Engineer: The target is a DUF6916 domain-containing protein from Xanthomonadales, possibly just one domain of it: MNIAIHEISADTFANLGDGTIDIARADGSRLSLRLHGVSPLGAHGPRPVPPFSAILIAPDGTQLAQGVYALEHPTLGQLELFLVPIAPKDGQPAYEIVFN

The starting design is an antibody Fv: VH: EVQLVESGGGLVQPGGSLRLSCAASGFSYGFYLDSWVRQAPGKGLEWVASILEQFGYTDYADSVKGRFTISADTSKNTAYLQMNSLRAEDTAVYYCARLELDPQAITLWGQGTLVTVSS VL: DIQMTQSPSSLSASVGDRVTITCRASQDVYNYLAWYQQKPGKAPKLLIYSASTLQSGVPSRFSGSGSGTDFTLTISSLQPEDFATYYCQQSFYLRLTFGQGTKVEIK

Here is the predicted structure of the unmutated complex.
Amino acid sequence: MNIAIHEISADTFANLGDGTIDIARADGSRLSLRLHGVSPLGAHGPRPVPPFSAILIAPDGTQLAQGVYALEHPTLGQLELFLVPIAPKDGQPAYEIVFN
Amino acid sequence: EVQLVESGGGLVQPGGSLRLSCAASGFSYGFYLDSWVRQAPGKGLEWVASILEQFGYTDYADSVKGRFTISADTSKNTAYLQMNSLRAEDTAVYYCARLELDPQAITLWGQGTLVTVSS
Amino acid sequence: DIQMTQSPSSLSASVGDRVTITCRASQDVYNYLAWYQQKPGKAPKLLIYSASTLQSGVPSRFSGSGSGTDFTLTISSLQPEDFATYYCQQSFYLRLTFGQGTKVEIK
């Protein structure tokens, strides 16, 4: 089941079980990203839930460009989300998903 | 072939507002960000803002954050740049641009619209 | 933000010359680098993406090379229509940044 983006809240991400999300690479390999945290973004956006961002940490040496990636999670199911690389967190490659 | 056409440029006093529009004549295949890139007279290219509306994503250059707002209406195939609290340094030709995620480059540019901020 | 530094700022060349323009990124952008050509009074036009891939319709005298932080645009035999300003641009990070441009003028 695909969850629509407008249904995803900060609590959705904060309550992930083991705090990981897997994505599929173009070569068929999988990459596990670890949830670093979620943060509020301003007061209001176009969605009915408050805007927020989720920060994900990737294994050392990860070099995903910005893009739409298929994410898979036992609780969330299968999603297409827009990942944006950001400055490393604690020396590790980091990515952001923004929900406005 | 897809074409981008800007409108809404003109002369405005400091502190004023303008709204730029970027109408596309067709659809690009795949995901893309509607973007604005500006060029001050005799200067280089400066990214201003981008939007990927389907995913609720926007971002802005630090020089315009808080004053400019990018939006898009995908049903009208049109992007907008609302520019408030304009300053003399905002004087530039404003291009709309389509940043395609494959090939991760700006593949389409509009003709540009001139914004002049002067007393 | 990633700073992109082009060299030289300008150059003069004759038709038939081999022209080389360099671009340096302040951080690793891997191969996510594009080159654009802009003629006076016109919008930029995409030449090269992914550091080395020619955009459809771009003459084969244009080539790009490099990865990481150091990139090169080469025009193997300059033609009259190639006198323009050239920009590099990183696209690994969404906050796009351009080099300051290199103006190629007729000698």

How does it sit?

Analyst: Structures and binding changes here all come from a model's predictions for each variant, with nothing measured. Numbering runs sequentially along each chain, rather than by an antibody scheme.

The heavy chain covers a largely hydrophobic strand surface. Heavy Leu33, Leu52, Phe55, Tyr57 and Leu101 surround target Phe82, and heavy Phe31 meets target Val68. The light chain lies along target Gln63 to Gln66 and reaches Val84 and Pro85.

Engineer: What does light Leu94 to Val, in CDR-L3, do?

Analyst: Computed binding goes up, and this design becomes the running best. Both side chains rest against target Gln66 and Val84. The shorter, branched valine may fit that space more easily, though the contacts don't show why.

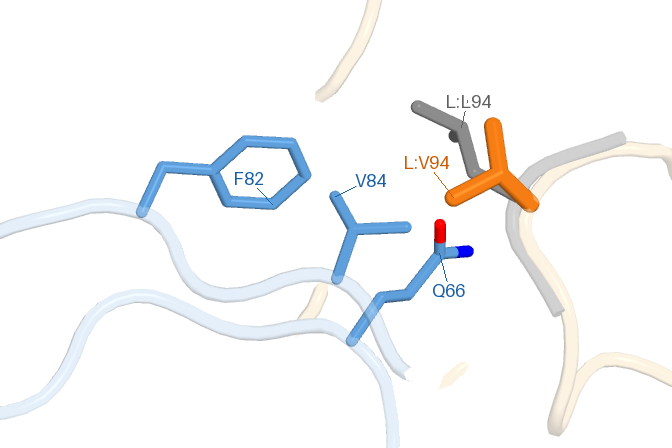
Light Leu94 to Val, with the old side chain gray, the new one orange, and target Gln66, Phe82 and Val84 blue. In every panel, a dashed line is a polar contact in that particular model; the discussion ignores those that don't recur across predictions.

Engineer: And heavy Phe31 to Tyr, in CDR-H1?

Analyst: Predicted binding is about the same, so Phe31 stays. The ring still lies against target Val68, and tyrosine adds contact and a hydrogen bond with Glu80. That bond may only repay the cost of displacing water.

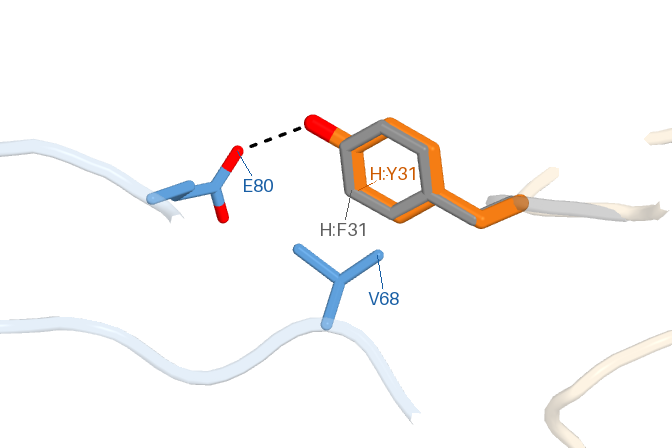
Heavy Phe31 to Tyr beside target Val68 and Glu80.

Engineer: What about light Leu96 to Ile, in CDR-L3?

Analyst: The prediction hardly moves, and leucine remains. Either isomer only grazes target Gln66, so shifting the branch point has little to act on.

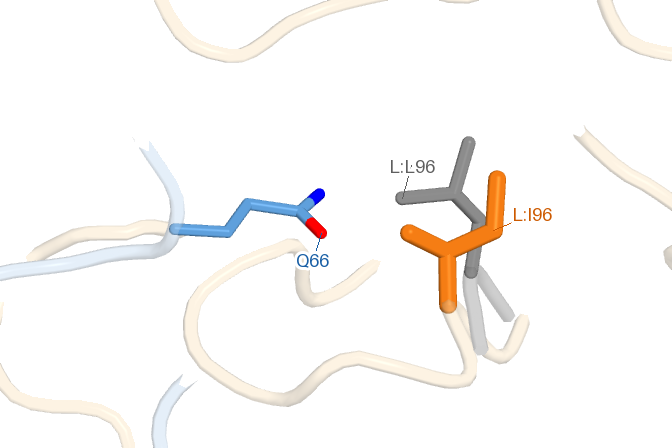
Light Leu96 to Ile near target Gln66.

Engineer: Suppose heavy Gly56 to Asn and Tyr57 to Asp, in CDR-H2, come with light Ser91 to Ile, in CDR-L3.

Analyst: That design is predicted to bind worse and is dropped. Asn56 keeps the backbone hydrogen bond to target Asn100 and adds contact there, while Ile91 remains peripheral. Tyr57 covers target Phe82, Val84 and Val98, but aspartate reaches only Phe82. Putting a short, charged group on that hydrophobic patch is a plausible cost, though it isn't isolated.

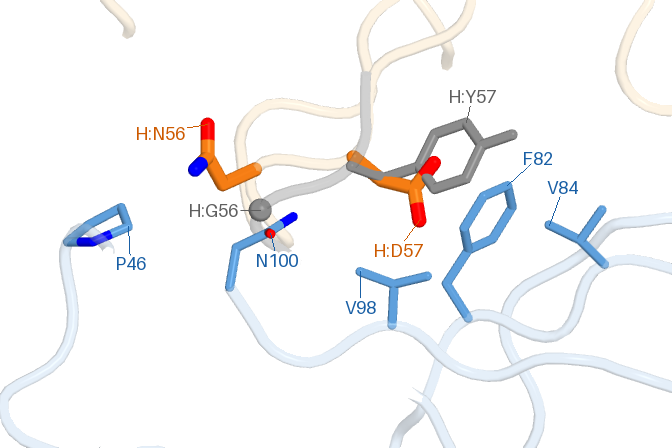
Heavy Tyr57 to Asp and Gly56 to Asn, with target Pro46, Phe82, Val84, Val98 and Asn100.

Engineer: How does light Tyr30 to Asn, in CDR-L1, fare?

Analyst: It comes out level in the prediction, leaving the running best unchanged. The ring's contact with target Gln63 gives way to a hydrogen bond, and light Asp28 forms another. This polar loop residue seems to accept either kind of partner.

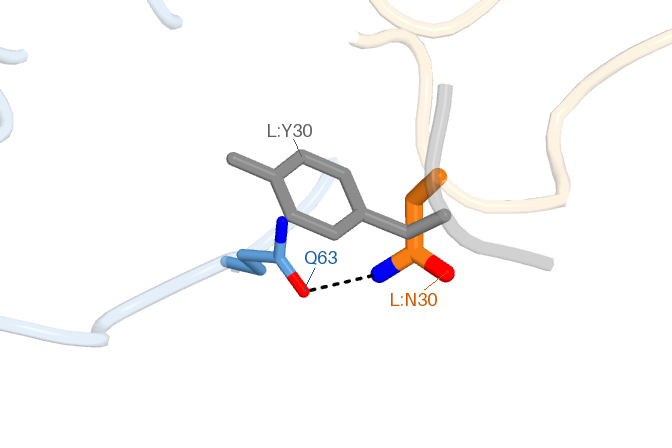
Light Tyr30 to Asn beside target Gln63.

Engineer: Take heavy Gln104 to Tyr, in CDR-H3, with light Tyr32 to Arg, in CDR-L1, and light Ser91 to Gly.

Analyst: Predicted binding is weaker, so none is kept. Tyr104 leans on target Gln66 but loses glutamine's hydrogen bond to its backbone. Arg32 only skims Ala65, where the tyrosine sat closely. Gly91 gains a backbone hydrogen bond to Gln66, yet elsewhere heavy Leu33 and Tyr57 lose contact with target Phe82 and Val84 respectively. The blame can't be divided.

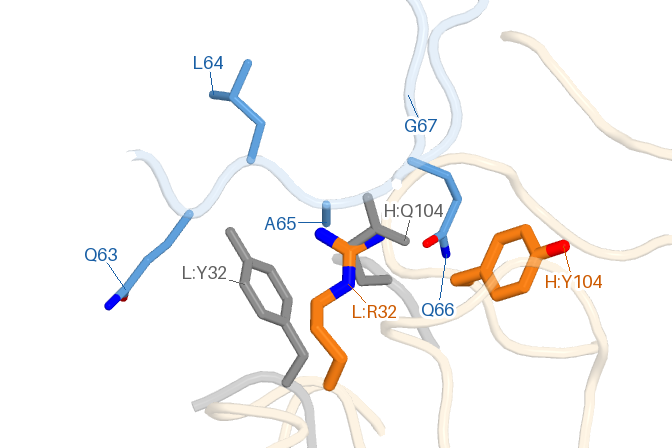
Heavy Gln104 to Tyr and light Tyr32 to Arg along target Gln63 to Gly67.

Engineer: What happens with heavy Leu101 to Phe, in CDR-H3?

Analyst: It is predicted to stabilize the complex and joins light Val94 in the running best. The target neighbors remain Gln66, Gly67 and Phe82, although heavy Leu33 eases away from Phe82. Glycine has no side chain, so a broad ring can plausibly lie flat over it while meeting the target's aromatic.

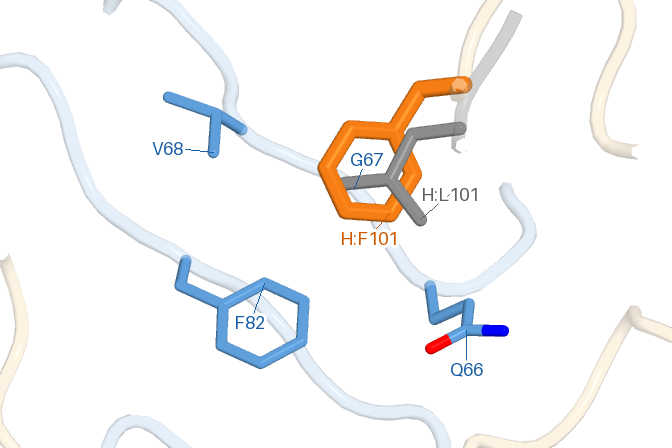
Heavy Leu101 to Phe, with target Gln66, Gly67, Val68 and Phe82.

Engineer: And light Tyr93 to Ile, in CDR-L3?

Analyst: Computed binding holds steady, and Tyr93 stays. Isoleucine also rests on target Pro85, suggesting that contact needs no ring. Heavy Phe31 and Phe55 gain contacts while light Phe92 loses target Gln63, with no net effect.

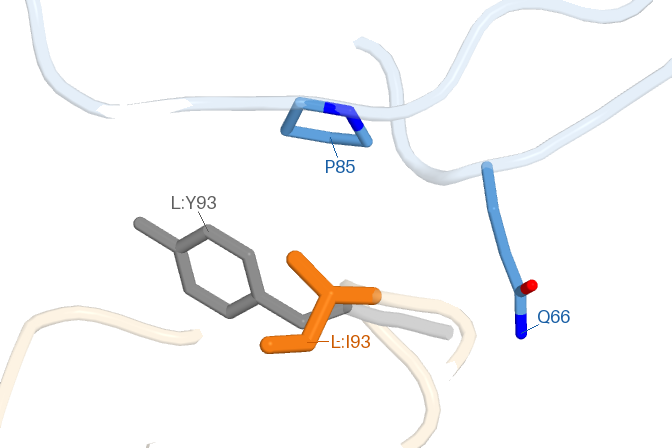
Light Tyr93 to Ile near target Gln66 and Pro85.

Engineer: Consider heavy Phe101 to Val, with light Tyr30 to Thr and Ser91 to His.

Analyst: This design falls behind in the prediction and is set aside. Val101 keeps target Gly67 but no longer reaches Gln66 or Phe82. His91 loses the backbone hydrogen bond that serine makes to Gln66 in the running best, while Thr30 still meets Gln63. The loss at 101 fits a preference for a large side chain, but the others may contribute.

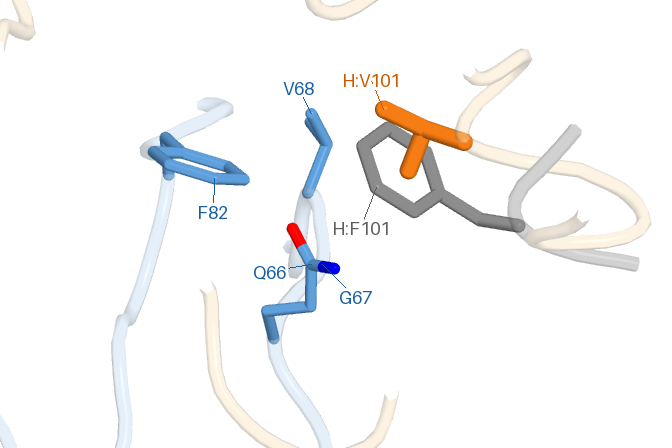
Heavy Phe101 to Val, with target Gln66, Gly67, Val68 and Phe82.

Engineer: What about heavy Phe31 to Tyr, Leu52 to Ala in CDR-H2, and Phe101 to Leu?

Analyst: Computed binding goes down, and the running best stands. Tyr31 again bonds to target Glu80, Ala52 is too short to reach Phe82, and Leu101 gives up Gln66. Heavy Leu33 returns to Phe82. Earlier, Tyr31 alone is neutral and leucine trails phenylalanine at 101, so that reversal probably contributes, perhaps along with the gap at 52.

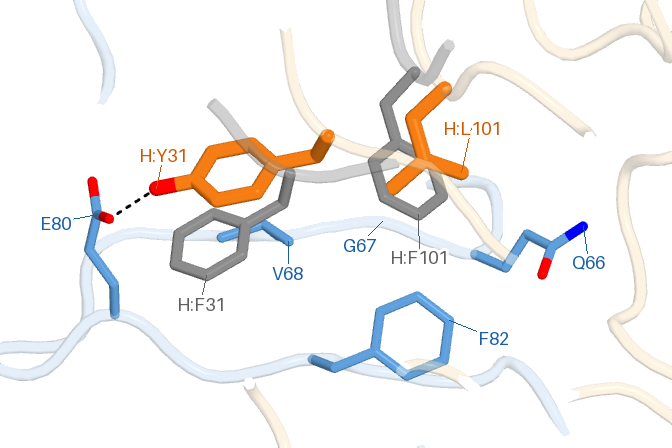
Heavy Phe101 to Leu and Phe31 to Tyr, with target Gln66, Gly67, Val68, Glu80 and Phe82.

Engineer: How about heavy Gln104 to Ser?

Analyst: Predicted binding barely changes, and glutamine is retained. Serine loses both the contact with target Ala65 and the hydrogen bond to the Gln66 backbone, so those apparently add little.

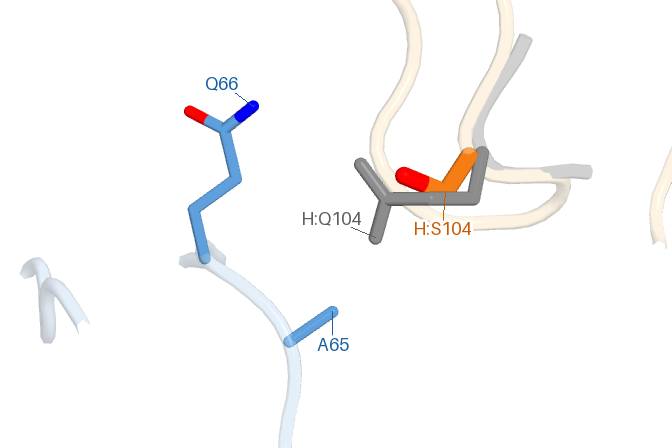
Heavy Gln104 to Ser near target Ala65 and Gln66.

Engineer: Now heavy Leu33 to Ala, in CDR-H1, with heavy Phe55 to Leu and Tyr57 to Lys, in CDR-H2?

Analyst: That design is predicted to bind far worse and is discarded. The model can't place it reliably, so its contacts are unknown. In the running best, Leu33 is marginal, but Phe55 spans target Ile5, Val68, Glu80, Leu81 and Phe82, and Tyr57 covers Phe82, Val84 and Val98. Removing both rings and adding a charge probably undermines the hydrophobic center.

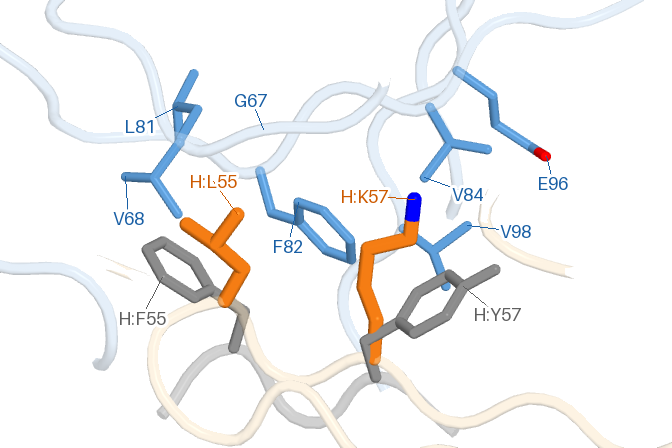
Heavy Phe55 to Leu and Tyr57 to Lys, laid onto the earlier design's pose near target Val68, Leu81, Phe82, Val84 and Val98.

Engineer: What of heavy Gln54 to Phe in CDR-H2, heavy Leu99 to Phe in CDR-H3, and light Ser91 to Asn?

Analyst: Together they leave computed binding about where it is, and none carries forward. The new rings turn glancing contacts into closer ones, Phe54 with target Ile5 and Phe99 with Gln66. Asn91 preserves the backbone hydrogen bond to Gln66, while heavy Gln104 loses Ala65. Extra contact brings no net gain here.

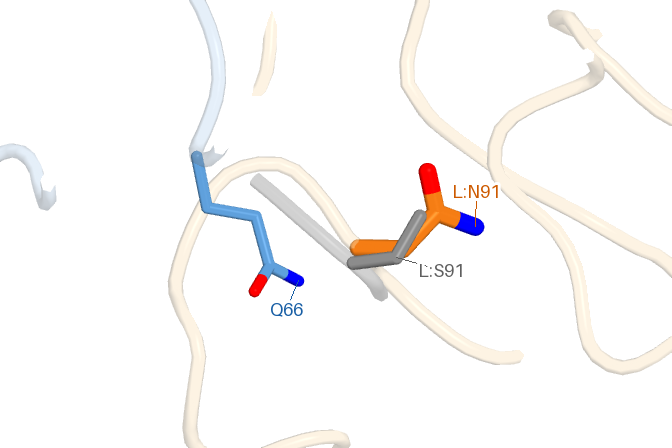
Light Ser91 to Asn beside target Gln66.

Engineer: And heavy Phe55 to Val by itself?

Analyst: It is predicted to destabilize the complex, so Phe55 stays. Valine holds only target Phe82, abandoning Ile5, Val68, Glu80 and Leu81, and heavy Tyr57 slips off Val84. This broad surface appears to need a large side chain to span it.

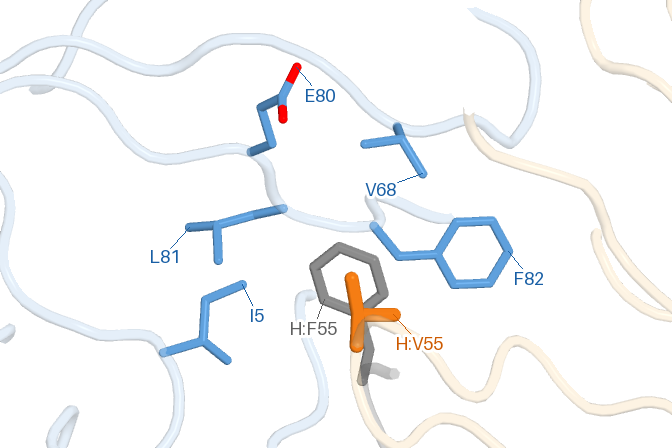
Heavy Phe55 to Val, with target Ile5, Val68, Glu80, Leu81 and Phe82.

Engineer: What does light Arg95 to His, in CDR-L3, do?

Analyst: The prediction is essentially unchanged, and arginine remains. Neither residue makes lasting contact with the target, which probably explains why losing the charge matters little.

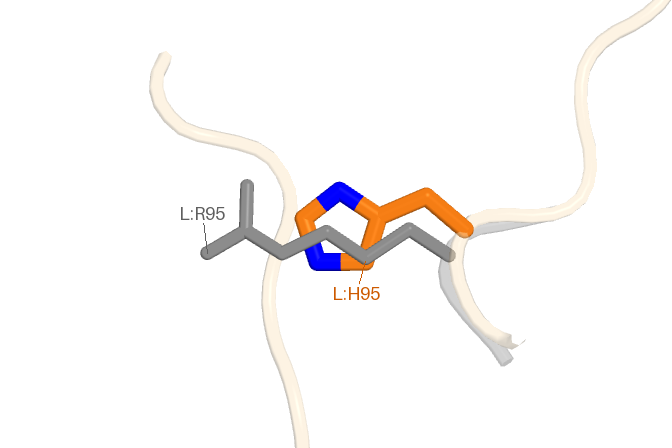
Light Arg95 to His, with no target residue close enough to draw.

Engineer: And light Tyr30 to Trp?

Analyst: Predicted binding is no stronger or weaker, so Tyr30 stays. The larger ring still meets just target Gln63. With asparagine also neutral, size seems unimportant here.

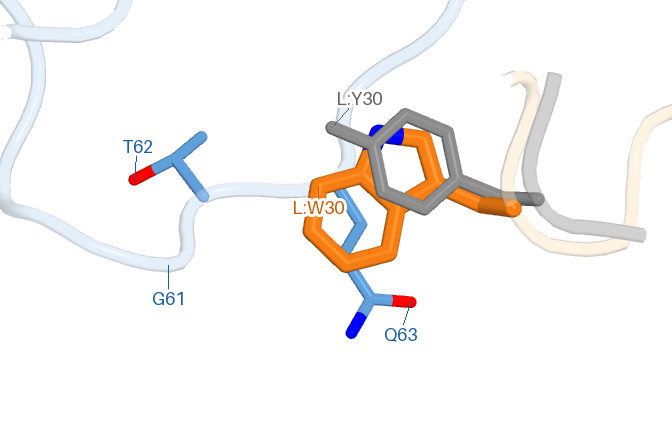
Light Tyr30 to Trp near target Gly61, Thr62 and Gln63.

Engineer: What about heavy Gly56 to Met, with light Phe92 to Tyr and Tyr93 to Asp in CDR-L3?

Analyst: This design comes out ahead in the prediction, and all three enter the running best. Met56 keeps the backbone hydrogen bond to target Asn100, and its long, flexible side chain reaches Pro46 and Arg47. Tyr92 lets go of Gln63 but retains Leu64, Ala65, Pro85 and the backbone bond with Gln66. Asp93 only brushes Pro85, where tyrosine sat closely. Heavy Phe31 also gains target Glu80, and Phe101 gains Val68. Methionine's reach is a plausible source of the improvement, but no substitution is isolated.

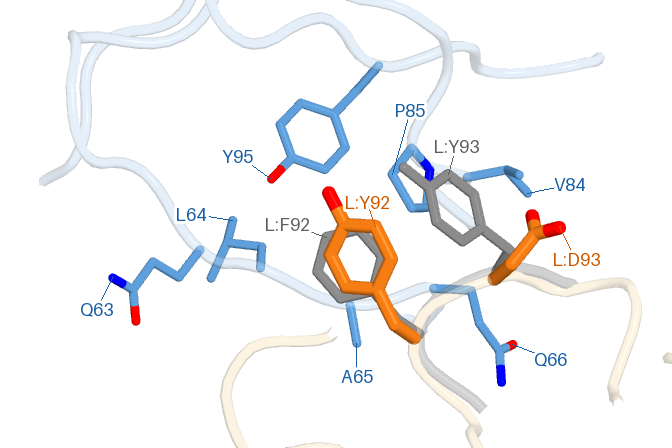
Light Phe92 to Tyr and Tyr93 to Asp, with target Gln63 to Gln66, Val84, Pro85 and Tyr95.

Engineer: Which design is best overall?

Analyst: That one, with heavy Met56 and Phe101 and light Tyr92, Asp93 and Val94. It is predicted to bind far better than the start, with a confidently modelled interface: VH: EVQLVESGGGLVQPGGSLRLSCAASGFSYGFYLDSWVRQAPGKGLEWVASILEQFMYTDYADSVKGRFTISADTSKNTAYLQMNSLRAEDTAVYYCARLEFDPQAITLWGQGTLVTVSS VL: DIQMTQSPSSLSASVGDRVTITCRASQDVYNYLAWYQQKPGKAPKLLIYSASTLQSGVPSRFSGSGSGTDFTLTISSLQPEDFATYYCQQSYDVRLTFGQGTKVEIK

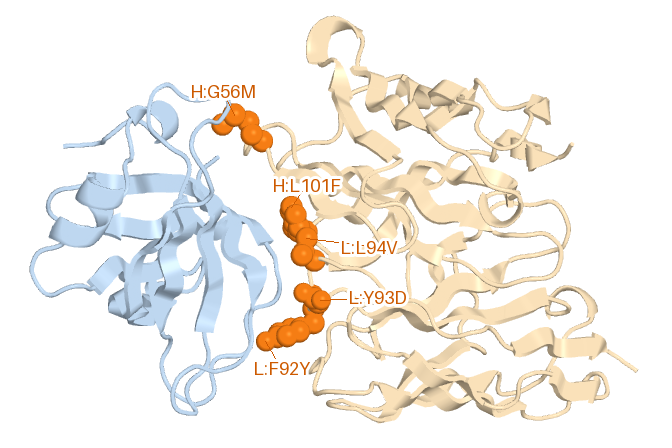
The whole final complex, with the target pale blue, the binder pale orange and side chains that differ from the start as orange spheres.

Engineer: What does this target want from a binder?

Analyst: The predictions favor hydrophobic cover around target Phe82, Val68 and Val84. Phenylalanines at heavy 55 and 101 and compact valine at light 94 have the clearest support. Heavy Tyr57 and Leu52 complete that cover, though their evidence comes from combined substitutions.

The best design also has an aromatic at light 92 along target Leu64 and Ala65, backbone hydrogen bonds to Gln66 and Asn100, and heavy Met56 reaching Pro46 and Arg47. Light 30, 93, 95 and 96 and heavy 31 and 104 tolerate some change, without gaining from it alone.

The predictions argue against shrinking heavy 55 or 101 and, less certainly, against trimming heavy 52 or placing a charge at heavy 57.